# A nanobody on a Se/S carrier-like protein from Tissierellia

One glutamate stands out at this site: it is the only acidic residue the starting binder touches, on a surface otherwise made of lysines, asparagines and greasy side chains. The target is a putative Se/S carrier protein-like domain-containing protein from Tissierellia, and the binder is a nanobody. Structures and outcomes alike are computed here, not measured, so experiments could tell a different story.

Target sequence: MENFYCVVTFHVTQHALIFEKFMNNKGIPVKLMPVPRQVSSSCGTAAKVPCELEYNIKKWCIDENIPIDDFHKVENKKGNNWFSKYINK
Starting binder sequence: EVQLVESGGGLVQAGGSLRLSCAASGRTSSIVAVGWFRQAPGKERTFVARIYWKVNVPYYADSVKGRFTISRDNAKNTVYLQMNSLKPEDTAIYYCAARVDLSPDDGYDYWGQGTQVTVSS

Here is the predicted structure of the unmutated complex.
């Protein structure tokens, strides 16, 4: 039951706020969070996003000039995802 | 509040096709995504496909990828599931569900009553 979650990283915190607003306007779930320890970033804020939308998010950000650093898949080693899996599937 | 009504289920031979419809009514402007789920007798309900409403982007379970297509008709507030190359293991009650919350960890808030799909060999 090891799983991954996905985050977008940013060069500065203001870019995270711009990205969050951009994603909300597109109706895409997003949650700002502290950068995971497994990820190197110059900004301490990251955005949790649906992993299945990696291609779309990258393309939208390029096309609309939305500043991001990178897209990361982060391993979830605690097994917490199996519990979330059973809530409102 | 959103209300969902499925239709289009039925009996079909293996290799055949069906198109399911999910008509949404009520506060449809709050919809973030619509998904299709299915439940075979004696088994847990499983994910089939979803479409992100505003951007019209689909996503599929591996078991149906290439065979099923989810789409929406903006004018009718209706989501479709085109099911091609049907197999007996696709036999299930199919439910549509709507998500109205932008939190990435939330599930689906509203559910239809389901429509039976039976695939005979």
């Amino acid at each position: 039951m090891e799983n991954f979650y996905c985050v977008v990283t940013f060069h500065v915190t203001q870019h995270a706020l711009i990205f969050e607003k951009f994603m909300n306007n597109k109706g895409i779930p997003v949650k700002l969070m502290p950068v995971p320890r497994q990820v190197s970033s110059s900004c301490g804020t990251a955005a949790k996003v649906p992993c299945e939308l990696e291609y779309n998010i990258k393309k939208w950000c390029i096309d609309e000039n939305i500043p991001i650093d990178d897209f990361h898949k982060v391993e979830n080693k605690k097994g917490n995802n199996w519990f979330s899996k059973y809530i409102n599937k | 509040e959103v209300q969902l009504v499925e239709s289009g289920g039925g009996l079909v031979q293996a290799g055949g096709s069906l198109r399911l419809s999910c008509a949404a009514s009520g506060r449809t402007s709050s919809i973030v995504a619509v998904g299709w789920f299915r439940q075979a007798p004696g088994k847990e309900r499983t994910f089939v496909a979803r479409i992100y409403w505003k951007v019209n982007v689909p996503y599929y379970a591996d078991s149906v990828k290439g065979r099923f297509t989810i789409s929406r008709d903006n004018a009718k507030n209706t989501v479709y599931l085109q099911m091609n190359s049907l197999k007996p293991e696709d036999t299930a009650i199919y439910y549509c569900a709507a998500r109205v919350d932008l939190s990435p960890d939330d599930g689906y808030d509203y559910w239809g009553q389901g429509t039976q799909v039976t695939v005979s060999s």

Residues are numbered sequentially along each chain, not by an antibody scheme. The glutamate is the target's Glu52. In the starting model, binder Arg50 forms a salt bridge with it, and binder Tyr52 hydrogen-bonds to it while covering Ile28, Pro29 and Leu53. Around that center, CDR2 reaches toward the target's Asn25, Lys26 and Trp60, and CDR3 lies along Asn24 to Lys31. Each mutant below is compared with the parent, the best design so far.

1. V55P + L102P. In this mutant, the binder's hold on the target is predicted to be much weaker, so the parent stays. In the parent, Val55 in CDR2 rests against target Lys26 and Trp60, while Leu102 in CDR3 covers Asn24, Gly27 and Ile28. The model finds no placement of the mutant it can trust, so there are no new contacts to read. Proline stiffens a backbone, and either substitution may disturb its loop; the pair does not say which.

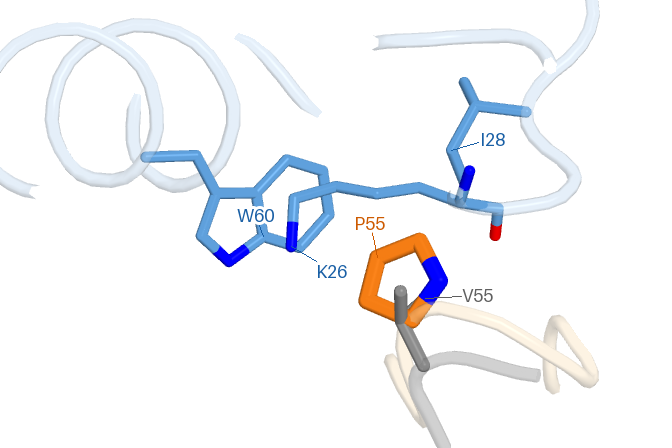
V55P laid onto the earlier design's pose, with the old side chain in gray, the new one in orange and target residues Lys26, Ile28 and Trp60 in blue. Only one of the repeated predictions is pictured each time, with dashes for its possible hydrogen bonds; the text follows the consensus of the predictions, so the two can differ.

2. Y59F + Y108F. Predicted affinity flag: down, so the parent stays. Tyr59 in CDR2 lies against target Glu52, and Phe59 still does. Tyr108 in CDR3 only grazes target Asn88, and Phe108 loses even that. Leu102 also loses its contact with Ile28. Both substitutions remove a polar hydroxyl, which may suit these polar neighbors better than a bare ring, but the two effects are not separated.

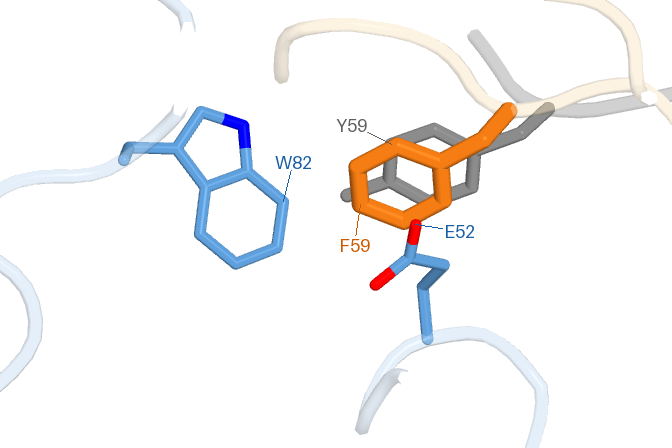
Y59F beside target residues Glu52 and Trp82.

3. V57F. Predicted affinity class: severely compromised, and the parent stays. Val57, in CDR2, sits against target Leu53 and Trp60. With phenylalanine there, the model no longer settles on a reliable pose. The likely reason is size: the larger ring may not fit where valine does.

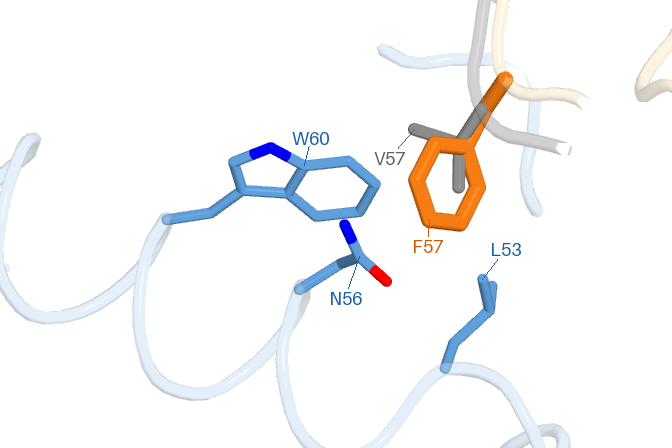
V57F beside target residues Leu53, Asn56 and Trp60.

4. L102N + S103D. A note on this mutant: it is predicted to improve affinity for the target, and it becomes the new parent. Both positions are in CDR3. Leu102 gives up its greasy contacts with Asn24, Gly27 and Ile28; Asn102 hydrogen-bonds to Asn24, and its backbone bonds to the backbone of Val30. Ser103 only brushes Pro29, whereas Asp103 forms a salt bridge with Lys31. Pro104 and Asp105 now reach Lys48, though Arg99 loses Pro29. An acid facing lysine is a plausible source of the gain, but the two substitutions arrive together.

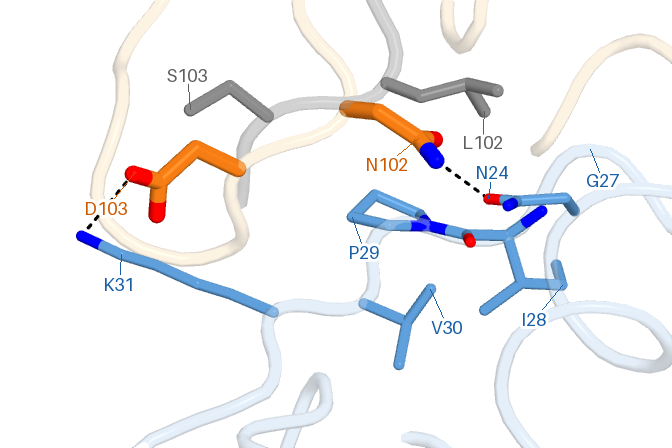
L102N and S103D beside target residues Asn24, Gly27, Ile28, Pro29, Val30 and Lys31.

5. V55W + P104Q. Under this pair, the interface with the target is predicted to become much weaker, and the parent stays. Val55 still lies on Lys26 and Trp60, and Pro104 in CDR3 nestles among Pro29, Val30, Lys31, Lys48 and Val49. The mutant yields no dependable pose. Tryptophan is much bulkier than valine, and glutamine is more polar than proline; either change could be at fault.

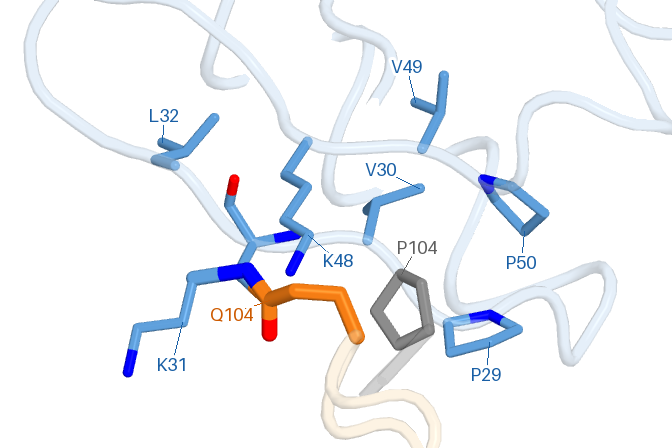
P104Q beside target residues Pro29, Val30, Lys31, Leu32, Lys48, Val49 and Pro50.

6. V32K + D106L. For this mutant, the interface with the target is predicted to bind better, and it becomes the new parent. In CDR1, Lys32 keeps valine's contact with Pro29. In CDR3, position 106 has no steady target contact before or after. The changes appear elsewhere: Arg50 lies closer against Glu52, Asp103 adds a salt bridge with Lys48, and Pro104 gains Pro50 but loses Val30. Asn102 loses its bond to Asn24. The extra charge pairing may help, but the contacts do not show which substitution brings it about.

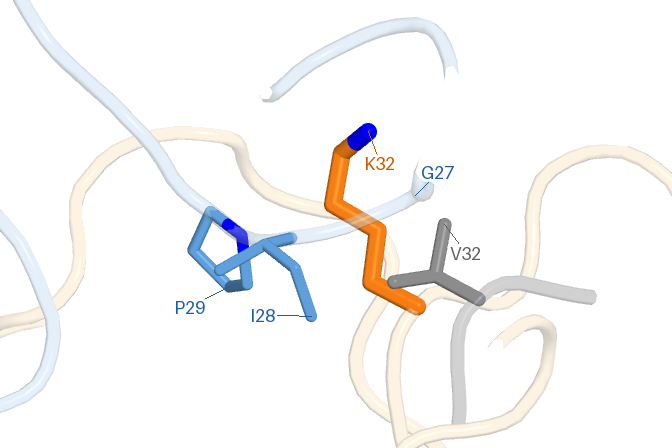
V32K beside target residues Gly27, Ile28 and Pro29.

7. K54R + D101T. In this mutant, the binder's hold on the target is predicted to be weaker, so the parent stays. Lys54 in CDR2 hydrogen-bonds to the backbone of Asn25 and lies along Asn25 and Lys26. Arg54 keeps the bond and Lys26 but loses the packing on Asn25. Asp101 in CDR3 grazes Pro29; Thr101 has no steady contact. The whole pose shifts: Arg99 regains Pro29, Asn102 regains Asn24 and Pro104 regains Val30, while Lys32 loses Pro29, Arg50 loses its packing on Glu52 and Tyr52 loses Pro50. The contacts do not single out a cause.

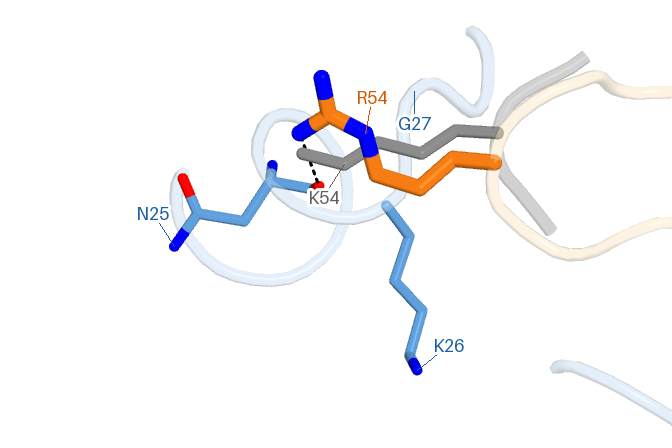
K54R beside target residues Asn25, Lys26 and Gly27.

8. V57A + Y59G. Predicted affinity flag: down, and the parent stays. Val57 lightly touches Leu53, Asn56 and Trp60; Ala57 no longer reaches the tryptophan. Tyr59 covers Glu52, and Gly59 touches nothing steadily. The pose shifts, with Tyr52 losing its packing on Pro50 and Glu52, and Lys32 losing Pro29. New contacts from Phe37 to Tyr86, Phe47 to Lys89 and Val55 to Ile28 do not make up for it. Both new side chains are smaller, which probably leaves less surface to hold the target, though the shares are unknown.

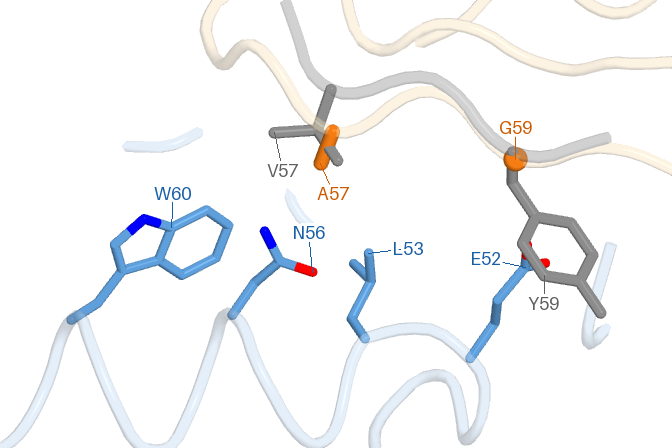
V57A and Y59G beside target residues Glu52, Leu53, Asn56 and Trp60.

9. A33V. Predicted affinity class: improved, and this mutant becomes the new parent. Ala33, in CDR1, has no steady target contact. Val33 rests against Pro29, while Lys32 gains Gly27 and Pro104 regains Val30. The larger nonpolar side chain probably reaches a nonpolar neighbor that alanine is too small to meet.

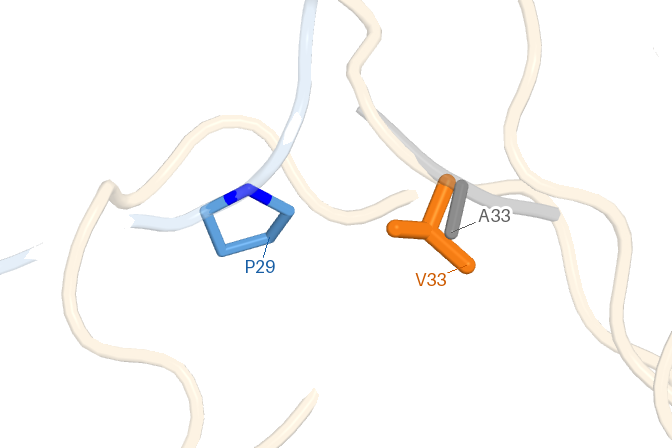
A33V beside target residue Pro29.

10. N56G + D101T. A note on this mutant: it is predicted to leave affinity for the target about as it is, and the parent stays. The binder's Asn56, in CDR2, has no steady target contact, and neither does Gly56. Position 101 grazes Pro29 with either side chain. Val57 picks up the target's own Asn56. The interface seems to lean little on either position, so changes in size and charge there matter little.

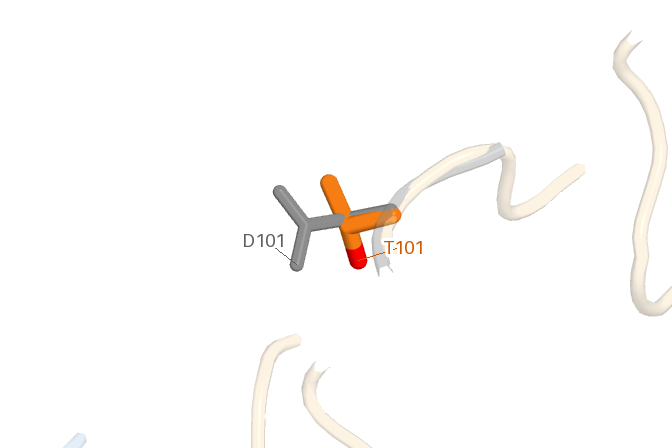
D101T, with no target residue close enough to be drawn.

11. S29D. Under this substitution, the interface with the target is predicted to become neither clearly stronger nor weaker, so the parent stays. Position 29, in CDR1, has no steady target contact before or after. Tyr108 loses its packing on Asn88. The added negative charge probably sits too far from the target to count for much.

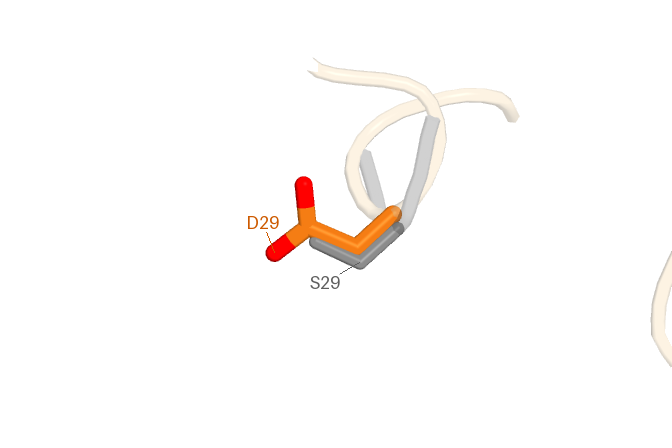
S29D, with no target residue close enough to be drawn.

12. P104K. For this mutant, the interface with the target is predicted to bind worse, and the parent stays. Pro104 touches Pro29, Val30, Lys48, Val49 and Pro50; Lys104 holds none of them steadily. The pose shifts, and Asn102 loses its backbone bond with Val30, Asp103 its salt bridge with Lys31, and Phe37 its contact with Lys89. Contacts gained by Val57 with Leu53, Arg99 with Pro29 and Asn102 with Asn24 do not compensate. A positive charge is probably unwelcome beside the target's lysines.

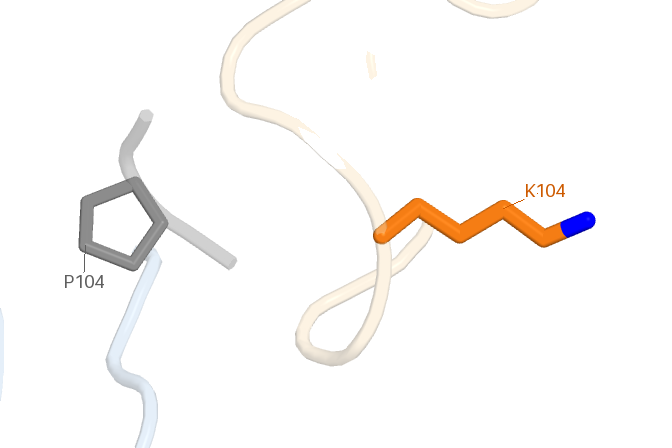
P104K, with the old binder laid onto the new pose and no target residue close enough to be drawn.

13. Y52P + P104F. In this mutant, the binder's hold on the target is predicted to be much weaker, so the parent stays. Tyr52, in CDR2, hydrogen-bonds to Glu52 and covers Ile28, Pro29, Pro50 and Leu53. Pro104 holds the same five residues as before. No trustworthy pose emerges for the mutant. Proline lacks tyrosine's ring and hydroxyl, and phenylalanine is bulkier than proline, so both are suspects.

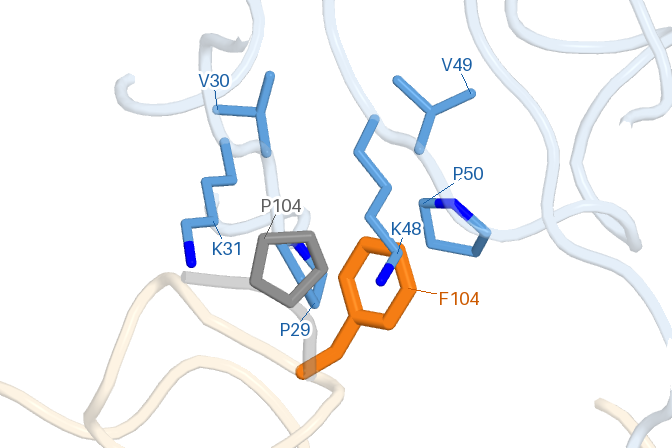
P104F beside target residues Pro29, Val30, Lys31, Lys48, Val49 and Pro50.

14. K54R. Predicted affinity flag: flat, and the parent stays. Arg54 keeps the hydrogen bond to the backbone of Asn25 and the contact with Lys26, losing only the packing on Asn25. Both side chains are long and positively charged, which probably explains why the exchange costs so little.

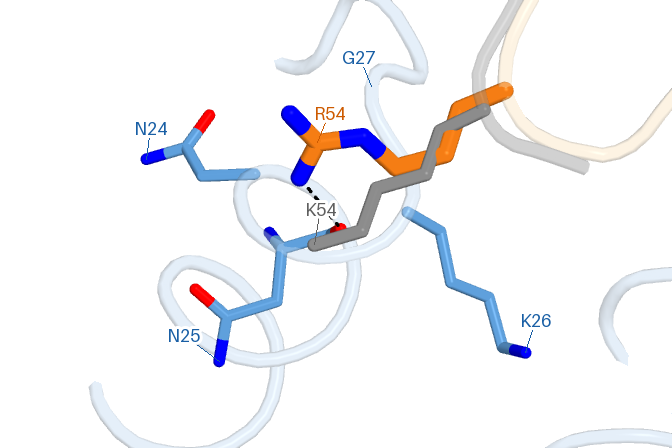
K54R beside target residues Asn24, Asn25, Lys26 and Gly27.

15. Y52S. Predicted affinity class: severely compromised, and the parent stays. This substitution tests Tyr52 alone, with its bond to Glu52 and its broad cover over Ile28, Pro29, Pro50 and Leu53. The model again offers no confident placement. Serine keeps a hydroxyl but has no ring, so the likely loss is tyrosine's size and aromatic surface.

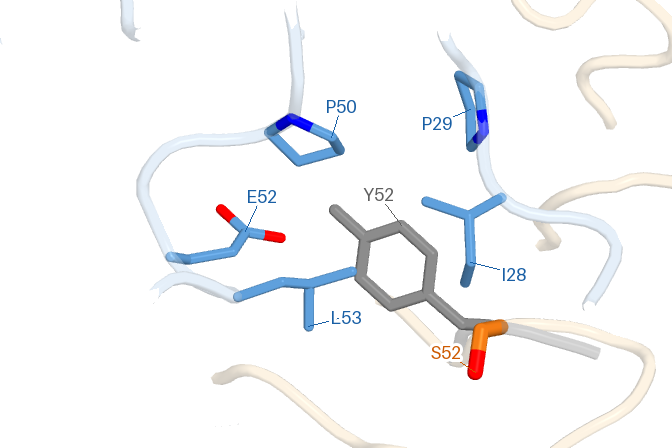
Y52S laid onto the earlier design's pose, beside target residues Ile28, Pro29, Pro50, Glu52 and Leu53.

16. V34M + K54R. A note on this mutant: it is predicted to leave affinity for the target about as it is, and the parent stays. Position 34, in CDR1, has no steady target contact with either side chain. Arg54 again keeps its bond to Asn25 and its contact with Lys26, and Phe47 gains Lys89. Methionine is nonpolar like valine, so a small effect away from the interface is unsurprising.

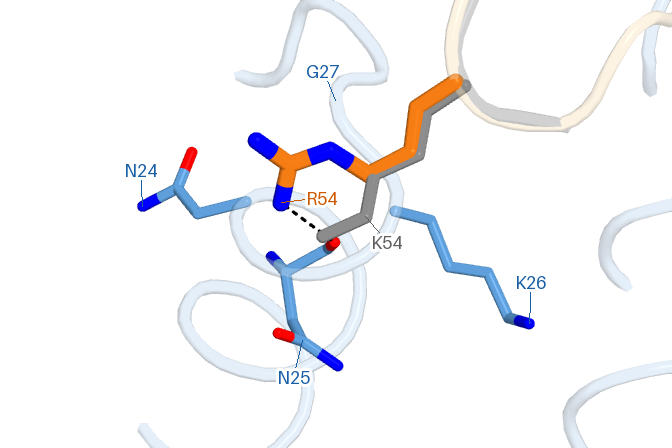
K54R beside target residues Asn24, Asn25, Lys26 and Gly27.

The best design overall is therefore the A33V mutant, which carries V32K, A33V, L102N, S103D and D106L. It is predicted to bind far better than the starting design.

Final binder sequence: EVQLVESGGGLVQAGGSLRLSCAASGRTSSIKVVGWFRQAPGKERTFVARIYWKVNVPYYADSVKGRFTISRDNAKNTVYLQMNSLKPEDTAIYYCAARVDNDPDLGYDYWGQGTQVTVSS

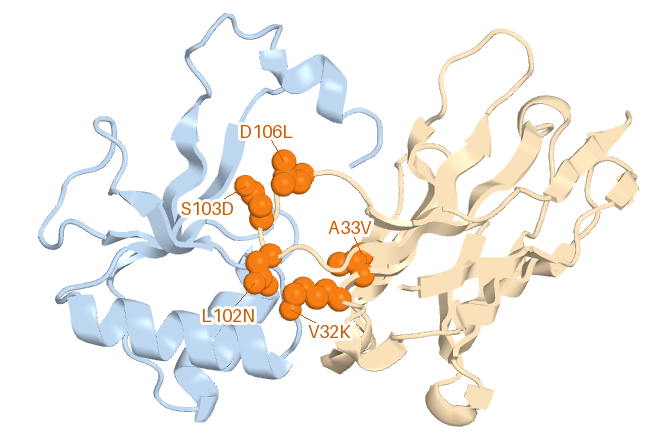
The whole final complex, with the target in pale blue, the binder in pale orange and the side chains that differ from the start as orange spheres.

So what does this target want from a binder? The predictions favor a large aromatic side chain with a hydroxyl at position 52, over Glu52 and its greasy neighbors; serine there is costly. They favor proline at 104, where lysine alone does harm, and glutamine and phenylalanine fare badly in pairs. At 57 they favor a mid-sized nonpolar side chain: phenylalanine is too much, and alanine does poorly alongside Y59G. Valine at 55 and tyrosine at 59 look worth keeping, though both are tested only in pairs. Valine at 33 suits Pro29. A long positive side chain suits 54, with lysine and arginine nearly interchangeable. An acid at 103 matches Lys31 and Lys48, though its benefit is never separated from that of Asn102, nor Lys32's from that of Leu106. Arg50 pairs with Glu52 and is never tested, so keeping it is the cautious choice. Positions 29, 34 and 56 offer little to gain in the substitutions tried, and 101 probably likewise, though D101T does appear in one weaker pair. Above all, avoid shrinking Tyr52, crowding Val57, or putting a positive charge at 104 among the target's lysines.